User: The target is a GIY-YIG domain-containing protein: MAKTQYHIYVIELRKKVFTENAKFRAANPQFNGVLECLYVGMTSKTPKERFLQHKTGYRNAKGYKLSSNIVEKYGSYLRPSLYNHIKPLATRAEALKMEKALALQLRKKRYAVWFN

The starting antibody Fv, with each chain numbered sequentially, is: VH: EVQLLESGGGLVQPGGSLRLSCAASGFTVSDYQMSWVRQAPGKGLEWVSSIQDGSGDTYYADSVKGRFTISRDNSKNTLYLQMNSLRAEDTAVYYCARHDLTALSSKTSREVWGQGTTVTVSS VL: QAVLTQPASLSASPGASASLTCTLRSGFSVDWYFIYWYQQKPGSPPQYLLRYFSDSIKQQGSGVPSRFSGSKDASANAGILLISGLQSEDEADYYCMIFQSGRRVFGGGTKLTVL

This is the structural model for those sequences.
């Protein structure tokens, strides 16, 4: 079988997510209103395909939602300049570590960030 | 006490260069987003450049991109603006400003501005 | 991208209220932004007054009297600075500002005259 590759990606969220979503606010005490609100994820699909899944509220055959409610409601654009430097990863475990690392790095820069 | 003191302004001919300094006291400059904002005589405020806390990522107004460089020297606790290829339209008072980092749950916040330094670009 | 428009001047009497507007260009929603307000008197640097995002997320500048307050008018797509109980020392230029992608975007300023 072809080797699965995992892509890290970033989606810009409409800033009203900060006012309307208490969990998003609580996760981002570092946010000072200067930069954007973002979602960081990883996917075995392309970032464009994964973004579409989020926007359409994708559910698997068992009815489990494998898409983000935050991205469905607030997602605006992919931000390739924030992730183009990250080469695809060989394993899901590596991708999850990179997803978290990028999300925390972006929070240090004062973005408001949501991730798994 | 938190203070910002700009210096380095003066009279310069078109095409010339100047370096502005903003000496910070009462806080560590790298802990805050810092900005340069200018005001031409009789005109409003115009943002020029910013440098982010921590990371040091820089941002520039389109009118100065490629000509001006913002930087900081953490050992001197000083913000800089290197201005090259100066033009008459760059004539202004240049202010240094520190953005507030107070938690959003707070009822108060503080943004600090310096007194300004004057740059005049004239033949 | 984003543009903030303020009326050039406004007059009001001592003891009255002044409502200064800061209108955001079509295509951008005032709901997306913290609206910052600054006061500037002749010969002096700008002084930070306050910022407003929502009734639950707003901050007053240190030492700024409570008679200065911020709000938003969503139907006008505008930020609002309300100054109640006007005093002669409130005569100044007032600027609004937002951050857009780390850039500070200023309005053109309003000269408030207290007659």
């Amino acid at each position: 079988m072809a080797k699965t590759q995992y892509h890290i990606y970033v989606i810009e969220l409409r800033k009203k997510v900060f006012t309307e979503n208490a969990k998003f606010r609580a996760a981002n005490p570092q946010f000072n209103g200067v930069l954007e609100c973002l979602y960081v994820g990883m996917t075995s699909k392309t970032p464009k395909e994964r973004f579409l899944q989020h926007k359409t509220g994708y559910r698997n055959a068992k009815g489990y939602k494998l898409s983000s409610n935050i991205v469905e409601k607030y997602g605006s654009y992919l931000r390739p300049s924030l992730y183009n430097h990250i080469k695809p990863l060989a394993t899901r475990a590596e991708a999850l570590k990179m997803e978290k690392a990028l999300a925390l790095q972006l929070r240090k820069k004062r973005y408001a960030v949501w991730f798994n | 006490e938190v203070q910002l003191l700009e210096s380095g302004g003066g009279l310069v001919q078109p095409g010339g260069s100047l370096r502005l300094s903003c000496a910070a006291s009462g806080f560590t400059v790298s802990d805050y987003q810092m900005s340069w904002v200018r005001q031409a005589p009789g005109k409003g405020l115009e943002w020029v450049s910013s440098i982010q806390d921590g990371s040091g990522d820089t941002y520039y107004a389109d009118s100065v991109k490629g000509r001006f460089t913002i930087s900081r020297d953490n050992s001197k606790n000083t913000l800089y603006l290197q201005m090259n290829s100066l033009r008459a339209e760059d004539t202004a008072v240049y202010y240094c400003a520190r953005h507030d980092l107070t938690a959003l749950s707070s009822k108060t916040s503080r943004e600090v501005w310096g007194q300004g330094t004057t740059v005049t670009v004239s033949s | 991208q984003a543009v903030l428009t303020q009326p050039a001047s406004l007059s009001a009497s001592p003891g009255a209220s002044a409502s200064l507007t800061c209108t955001l260009r079509s295509g951008f929603s005032v709901d997306w932004y913290f609206i910052y307000w600054y006061q500037q008197k002749p010969g002096s640097p700008p002084q930070y007054l306050l910022r407003y995002f929502s009734d639950s997320i707003k901050q007053q500048g240190s030492g700024v009297p409570s008679r200065f307050s911020g709000s938003k008018d969503a139907s006008a797509n505008a930020g609002i600075l309300l100054i109640s109980g006007l005093q002669s020392e409130d005569e100044a230029d007032y600027y609004c500002m937002i951050f857009q992608s780390g850039r500070r975007v200023f309005g053109g300023g309003t000269k408030l005259t207290v007659l």

Advisor: Every structure and binding outcome discussed here is a computational prediction, not a measurement.

User: In CDR-L1, light F34 rests against target G33. Would F34Y strengthen the binder's grip?

Advisor: No, the predicted grip weakens, so the starting design remains the reference for comparison. The variant cannot be placed reliably on the target, leaving it unclear why the added hydroxyl hurts.

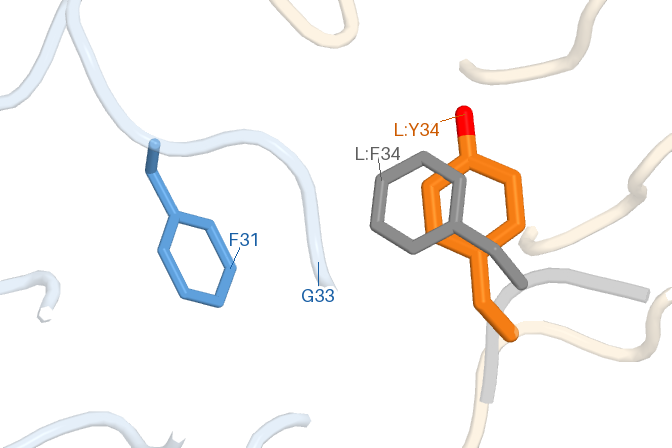
Light F34Y near target F31 and G33, with the old side chain gray, the new one orange and target residues blue. Dashes in these pictures mark polar contacts in a single prediction; a bond that most other predictions lack is treated as absent in the text.

User: Heavy Q33 in CDR-H1 grazes target V34. If we make Q33Y, do we lose affinity?

Advisor: No, we gain predicted affinity, and this becomes the reference. The tyrosine packs against target V34, and heavy L101 meets target R110. An aromatic ring probably covers the hydrophobic valine better than a polar amide does.

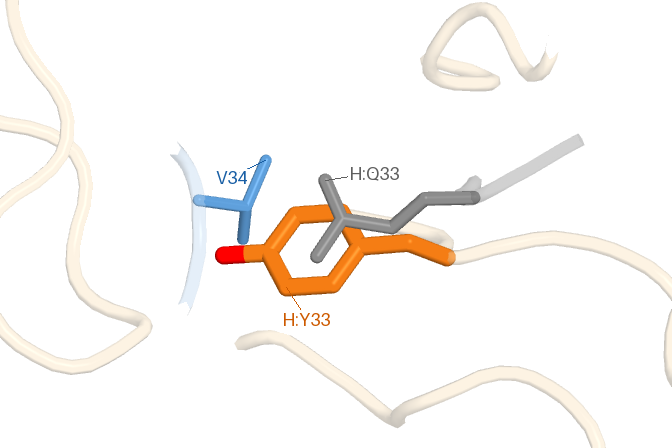
Heavy Q33Y beside target V34.

User: Heavy L104 in CDR-H3 lies against target F18 and F31. What happens to binding in the L104I variant?

Advisor: It likely stays put, and leucine is retained. Isoleucine loses target F31 but keeps F18, which may provide enough hydrophobic contact.

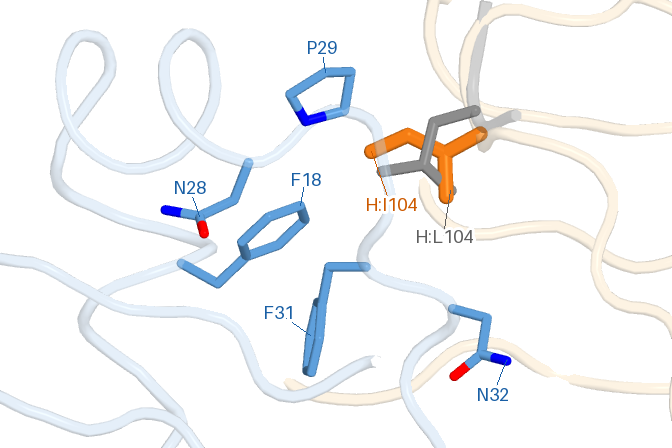
Heavy L104I with target F18, F31 and N32.

User: Light W32 in CDR-L1 leans on target K15 and K16. Would W32D tighten the grip?

Advisor: Yes, predicted binding strengthens greatly, making this the reference. The aspartate packs and forms a salt bridge with target R14, and hydrogen-bonds to the backbone of K15 and K16. A compact carboxylate seems to suit both the positive charge and the backbone of this stretch.

Elsewhere, heavy D57 gains a salt bridge to target K109, heavy L104 reaches target N32, and light F34 meets target K15. Contacts are lost between heavy L101 and target R110, light D31 and target T19, and light Y33 and target K15.

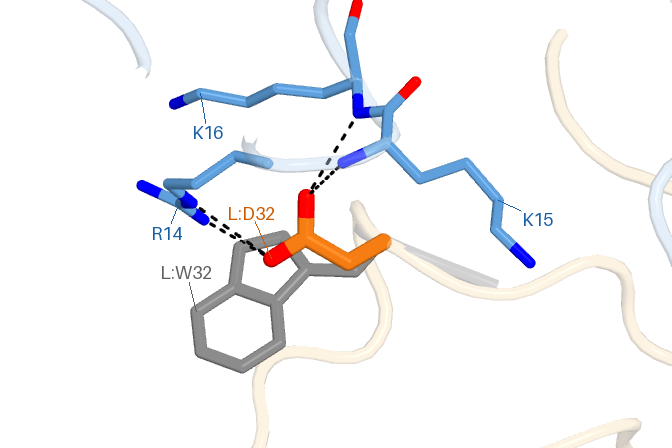
Light W32D with target R14, K15 and K16, the old binder overlaid on the new pose.

User: Light D32 now holds target R14 and the neighboring backbone. If we make D32K, do we lose affinity?

Advisor: Yes, predicted affinity falls sharply, so aspartate stays. No dependable bound structure emerges, but target R14, K15 and K16 would plausibly repel another positive charge.

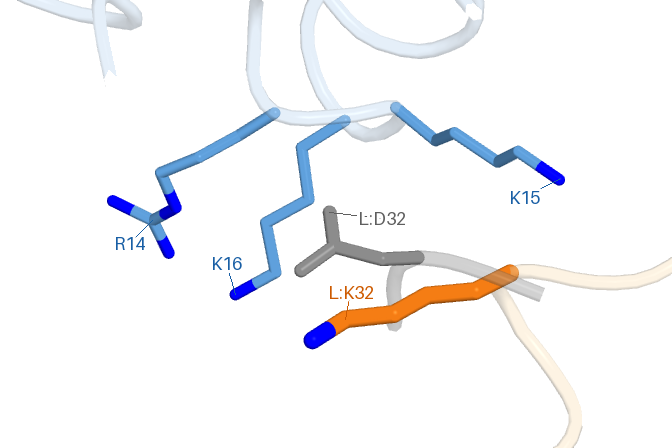
Light D32K near target R14, K15 and K16.

User: Light F53 in CDR-L2 contacts target K15, K16 and T19. What happens to binding with F53L?

Advisor: It likely holds steady, and the reference is unchanged. Leucine only brushes target T19, and light F34 loses target K15. The contacts of the replaced ring appear dispensable.

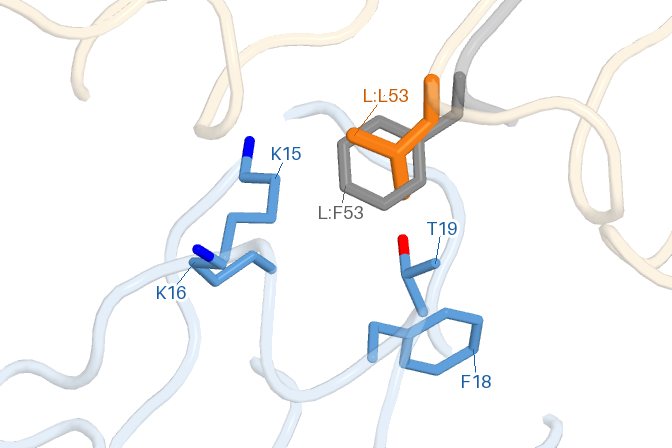
Light F53L with target K15, K16, F18 and T19.

User: Light G102 in CDR-L3 sits lightly against target V34, L35 and E36. Would G102V strengthen the grip?

Advisor: No, the modelled grip weakens, and glycine stays. Valine merely skims target L35. A branched side chain may fit poorly where the loop approaches the target's backbone.

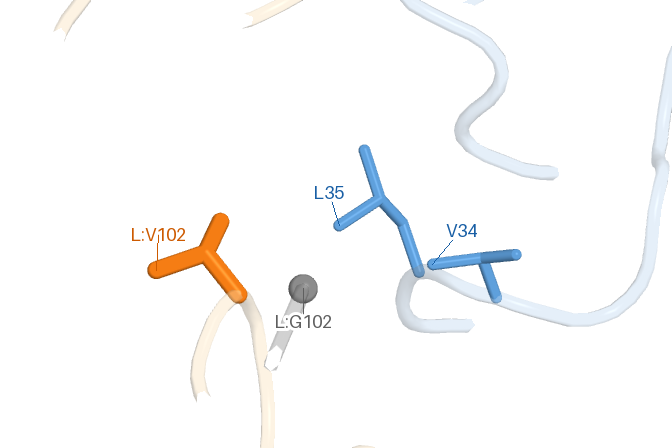
Light G102V beside target V34 and L35.

User: Light I57 in CDR-L2 packs against target F18 and T19. Does I57N cost us affinity?

Advisor: Yes, computed affinity falls, so isoleucine remains. Asparagine keeps target T19 but loses F18, whose ring probably prefers a nonpolar neighbor. Heavy Q52 gains packing with target R110, and heavy H99 replaces light R51 in hydrogen-bonding to the backbone of target N32. Light D32 also loses its bond to the backbone of target K16.

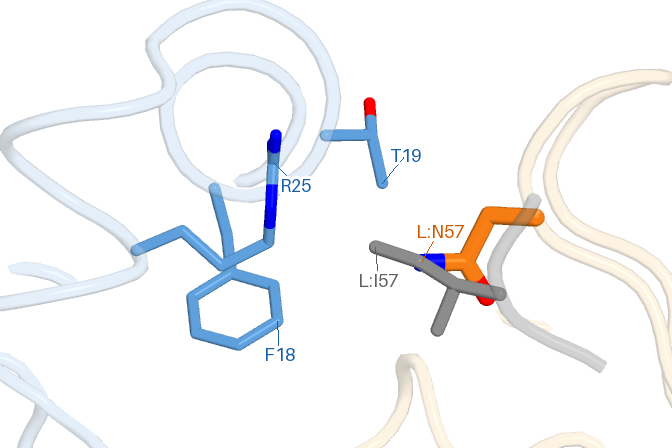
Light I57N with target F18, T19 and R25.

User: Light S56 in CDR-L2 just reaches target T19. What happens to binding in the S56E trial?

Advisor: It likely stays level, and the substitution is not kept. Glutamate makes similarly faint contact with target T19, and its charge apparently finds no partner.

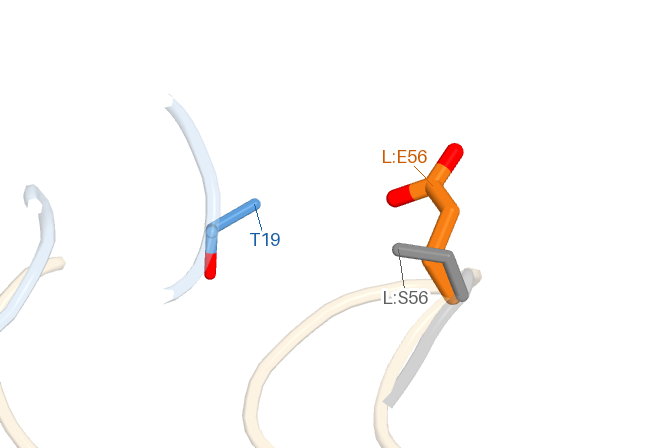
Light S56E near target T19.

User: Heavy L104 currently touches target F18, F31 and N32. Would L104W improve the grip?

Advisor: No, predicted binding stays roughly where it was, so leucine remains. Tryptophan lies against target F18, R25 and P29. Light D31 picks up target K16, light F53 trades target K16 for F18, and light F34 loses target K15. All three hydrophobic residues tried here reach target F18, which may explain the tolerance.

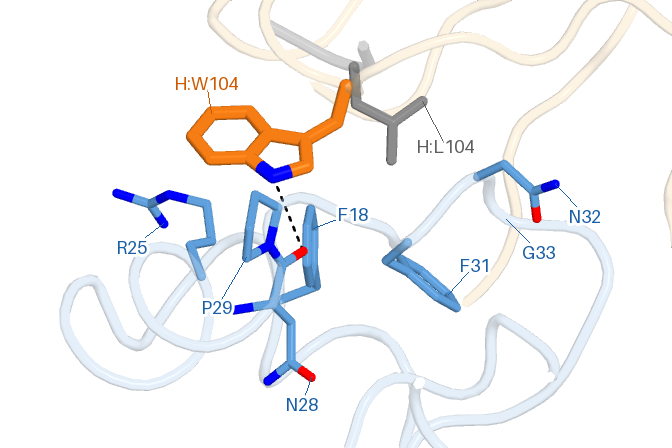
Heavy L104W among target F18, R25, P29, F31 and N32.

User: Heavy Q52 in CDR-H2 hydrogen-bonds to the backbone of target K109. If we make Q52N, do we lose affinity?

Advisor: No, affinity is expected to hold, and the reference stands. Asparagine also bonds to that backbone, so the shorter amide seems sufficient.

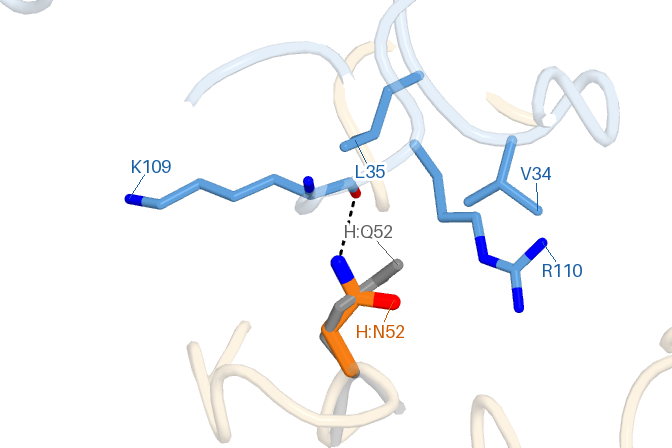
Heavy Q52N with target V34, L35, K109 and R110.

User: Light D32 pairs with target R14 and bonds to the backbone of K15 and K16. What happens to binding with D32G?

Advisor: It likely drops steeply, so aspartate is kept. Glycine has only glancing contact with target K15. Since tryptophan, lysine and glycine all fare far worse, the benefit probably comes from the carboxylate itself, beyond any relief from bulk.

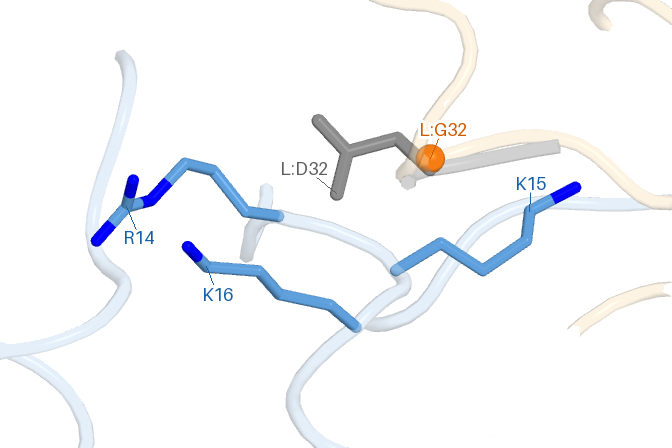
Light D32G beside target R14, K15 and K16.

User: Light F53 still rests on target K15, K16 and T19. Would F53I strengthen the grip?

Advisor: Yes, it strengthens predicted binding and becomes the reference. Isoleucine itself only grazes target T19, but light F34 gains target F18 and F31, and light I57 gains target R25. Light R51 loses its bond to the backbone of target N32. Leucine brings no gain here, so ring removal alone is an unlikely explanation. Isoleucine's branching near the backbone may help its neighbors settle against the target.

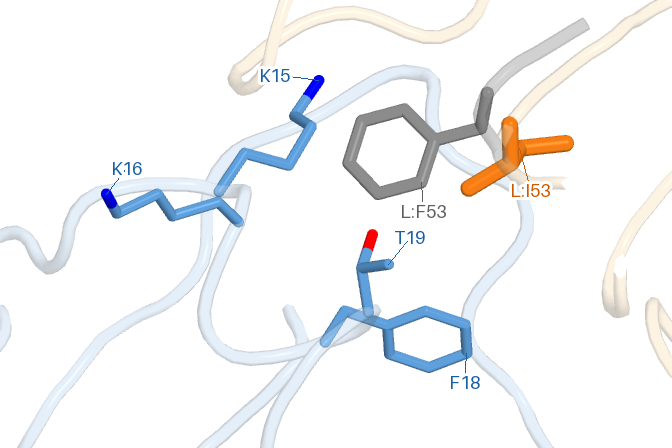
Light F53I with target K15, K16, F18 and T19.

User: Heavy L101 in CDR-H3 brushes target N32 and R110. If we make L101N, does affinity suffer?

Advisor: No, predicted affinity is maintained, and the reference keeps leucine. Asparagine only skims target R110, suggesting that this side chain contributes little.

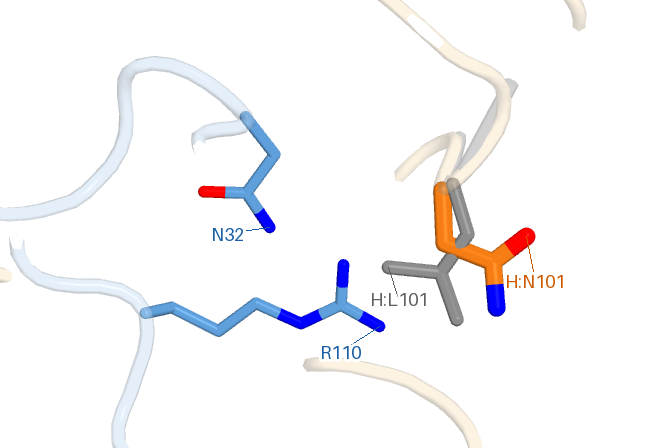
Heavy L101N near target N32 and R110.

User: Which design is best overall?

Advisor: The one carrying heavy Q33Y, light W32D and light F53I, which is predicted to bind far better than the start: VH: EVQLLESGGGLVQPGGSLRLSCAASGFTVSDYYMSWVRQAPGKGLEWVSSIQDGSGDTYYADSVKGRFTISRDNSKNTLYLQMNSLRAEDTAVYYCARHDLTALSSKTSREVWGQGTTVTVSS VL: QAVLTQPASLSASPGASASLTCTLRSGFSVDDYFIYWYQQKPGSPPQYLLRYISDSIKQQGSGVPSRFSGSKDASANAGILLISGLQSEDEADYYCMIFQSGRRVFGGGTKLTVL

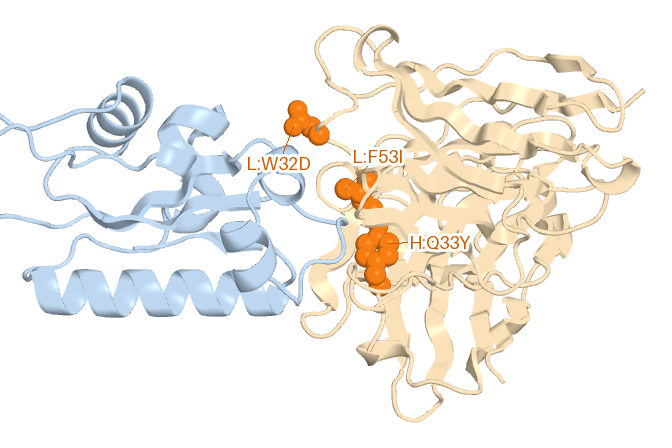
The final complex, with the target pale blue, the binder pale orange and side chains that differ from the start as orange spheres.

User: What does this target want from a binder?

Advisor: Above all, the predictions favor aspartate at light 32, facing target R14 and the backbone of K15 and K16. The best design also pairs heavy D53 with target R110 and heavy D57 with target K109, though neither acid is varied.

Hydrophobic packing is favored too: tyrosine at heavy 33 joins heavy H99 and light F99 on target V34, while light F34 and heavy L104 cover target F18 and F31. Isoleucine is preferred at light 57 and, probably indirectly, at light 53. Glycine suits light 102, whose backbone bonds to that of target V34, while light S101 hydrogen-bonds to target E36.

Heavy 104 accepts several hydrophobic shapes, heavy 52 takes either amide, and light 56 and heavy 101 tolerate the substitutions tried. The predictions argue against tryptophan, lysine or glycine at light 32, tyrosine at light 34, asparagine at light 57 and valine at light 102.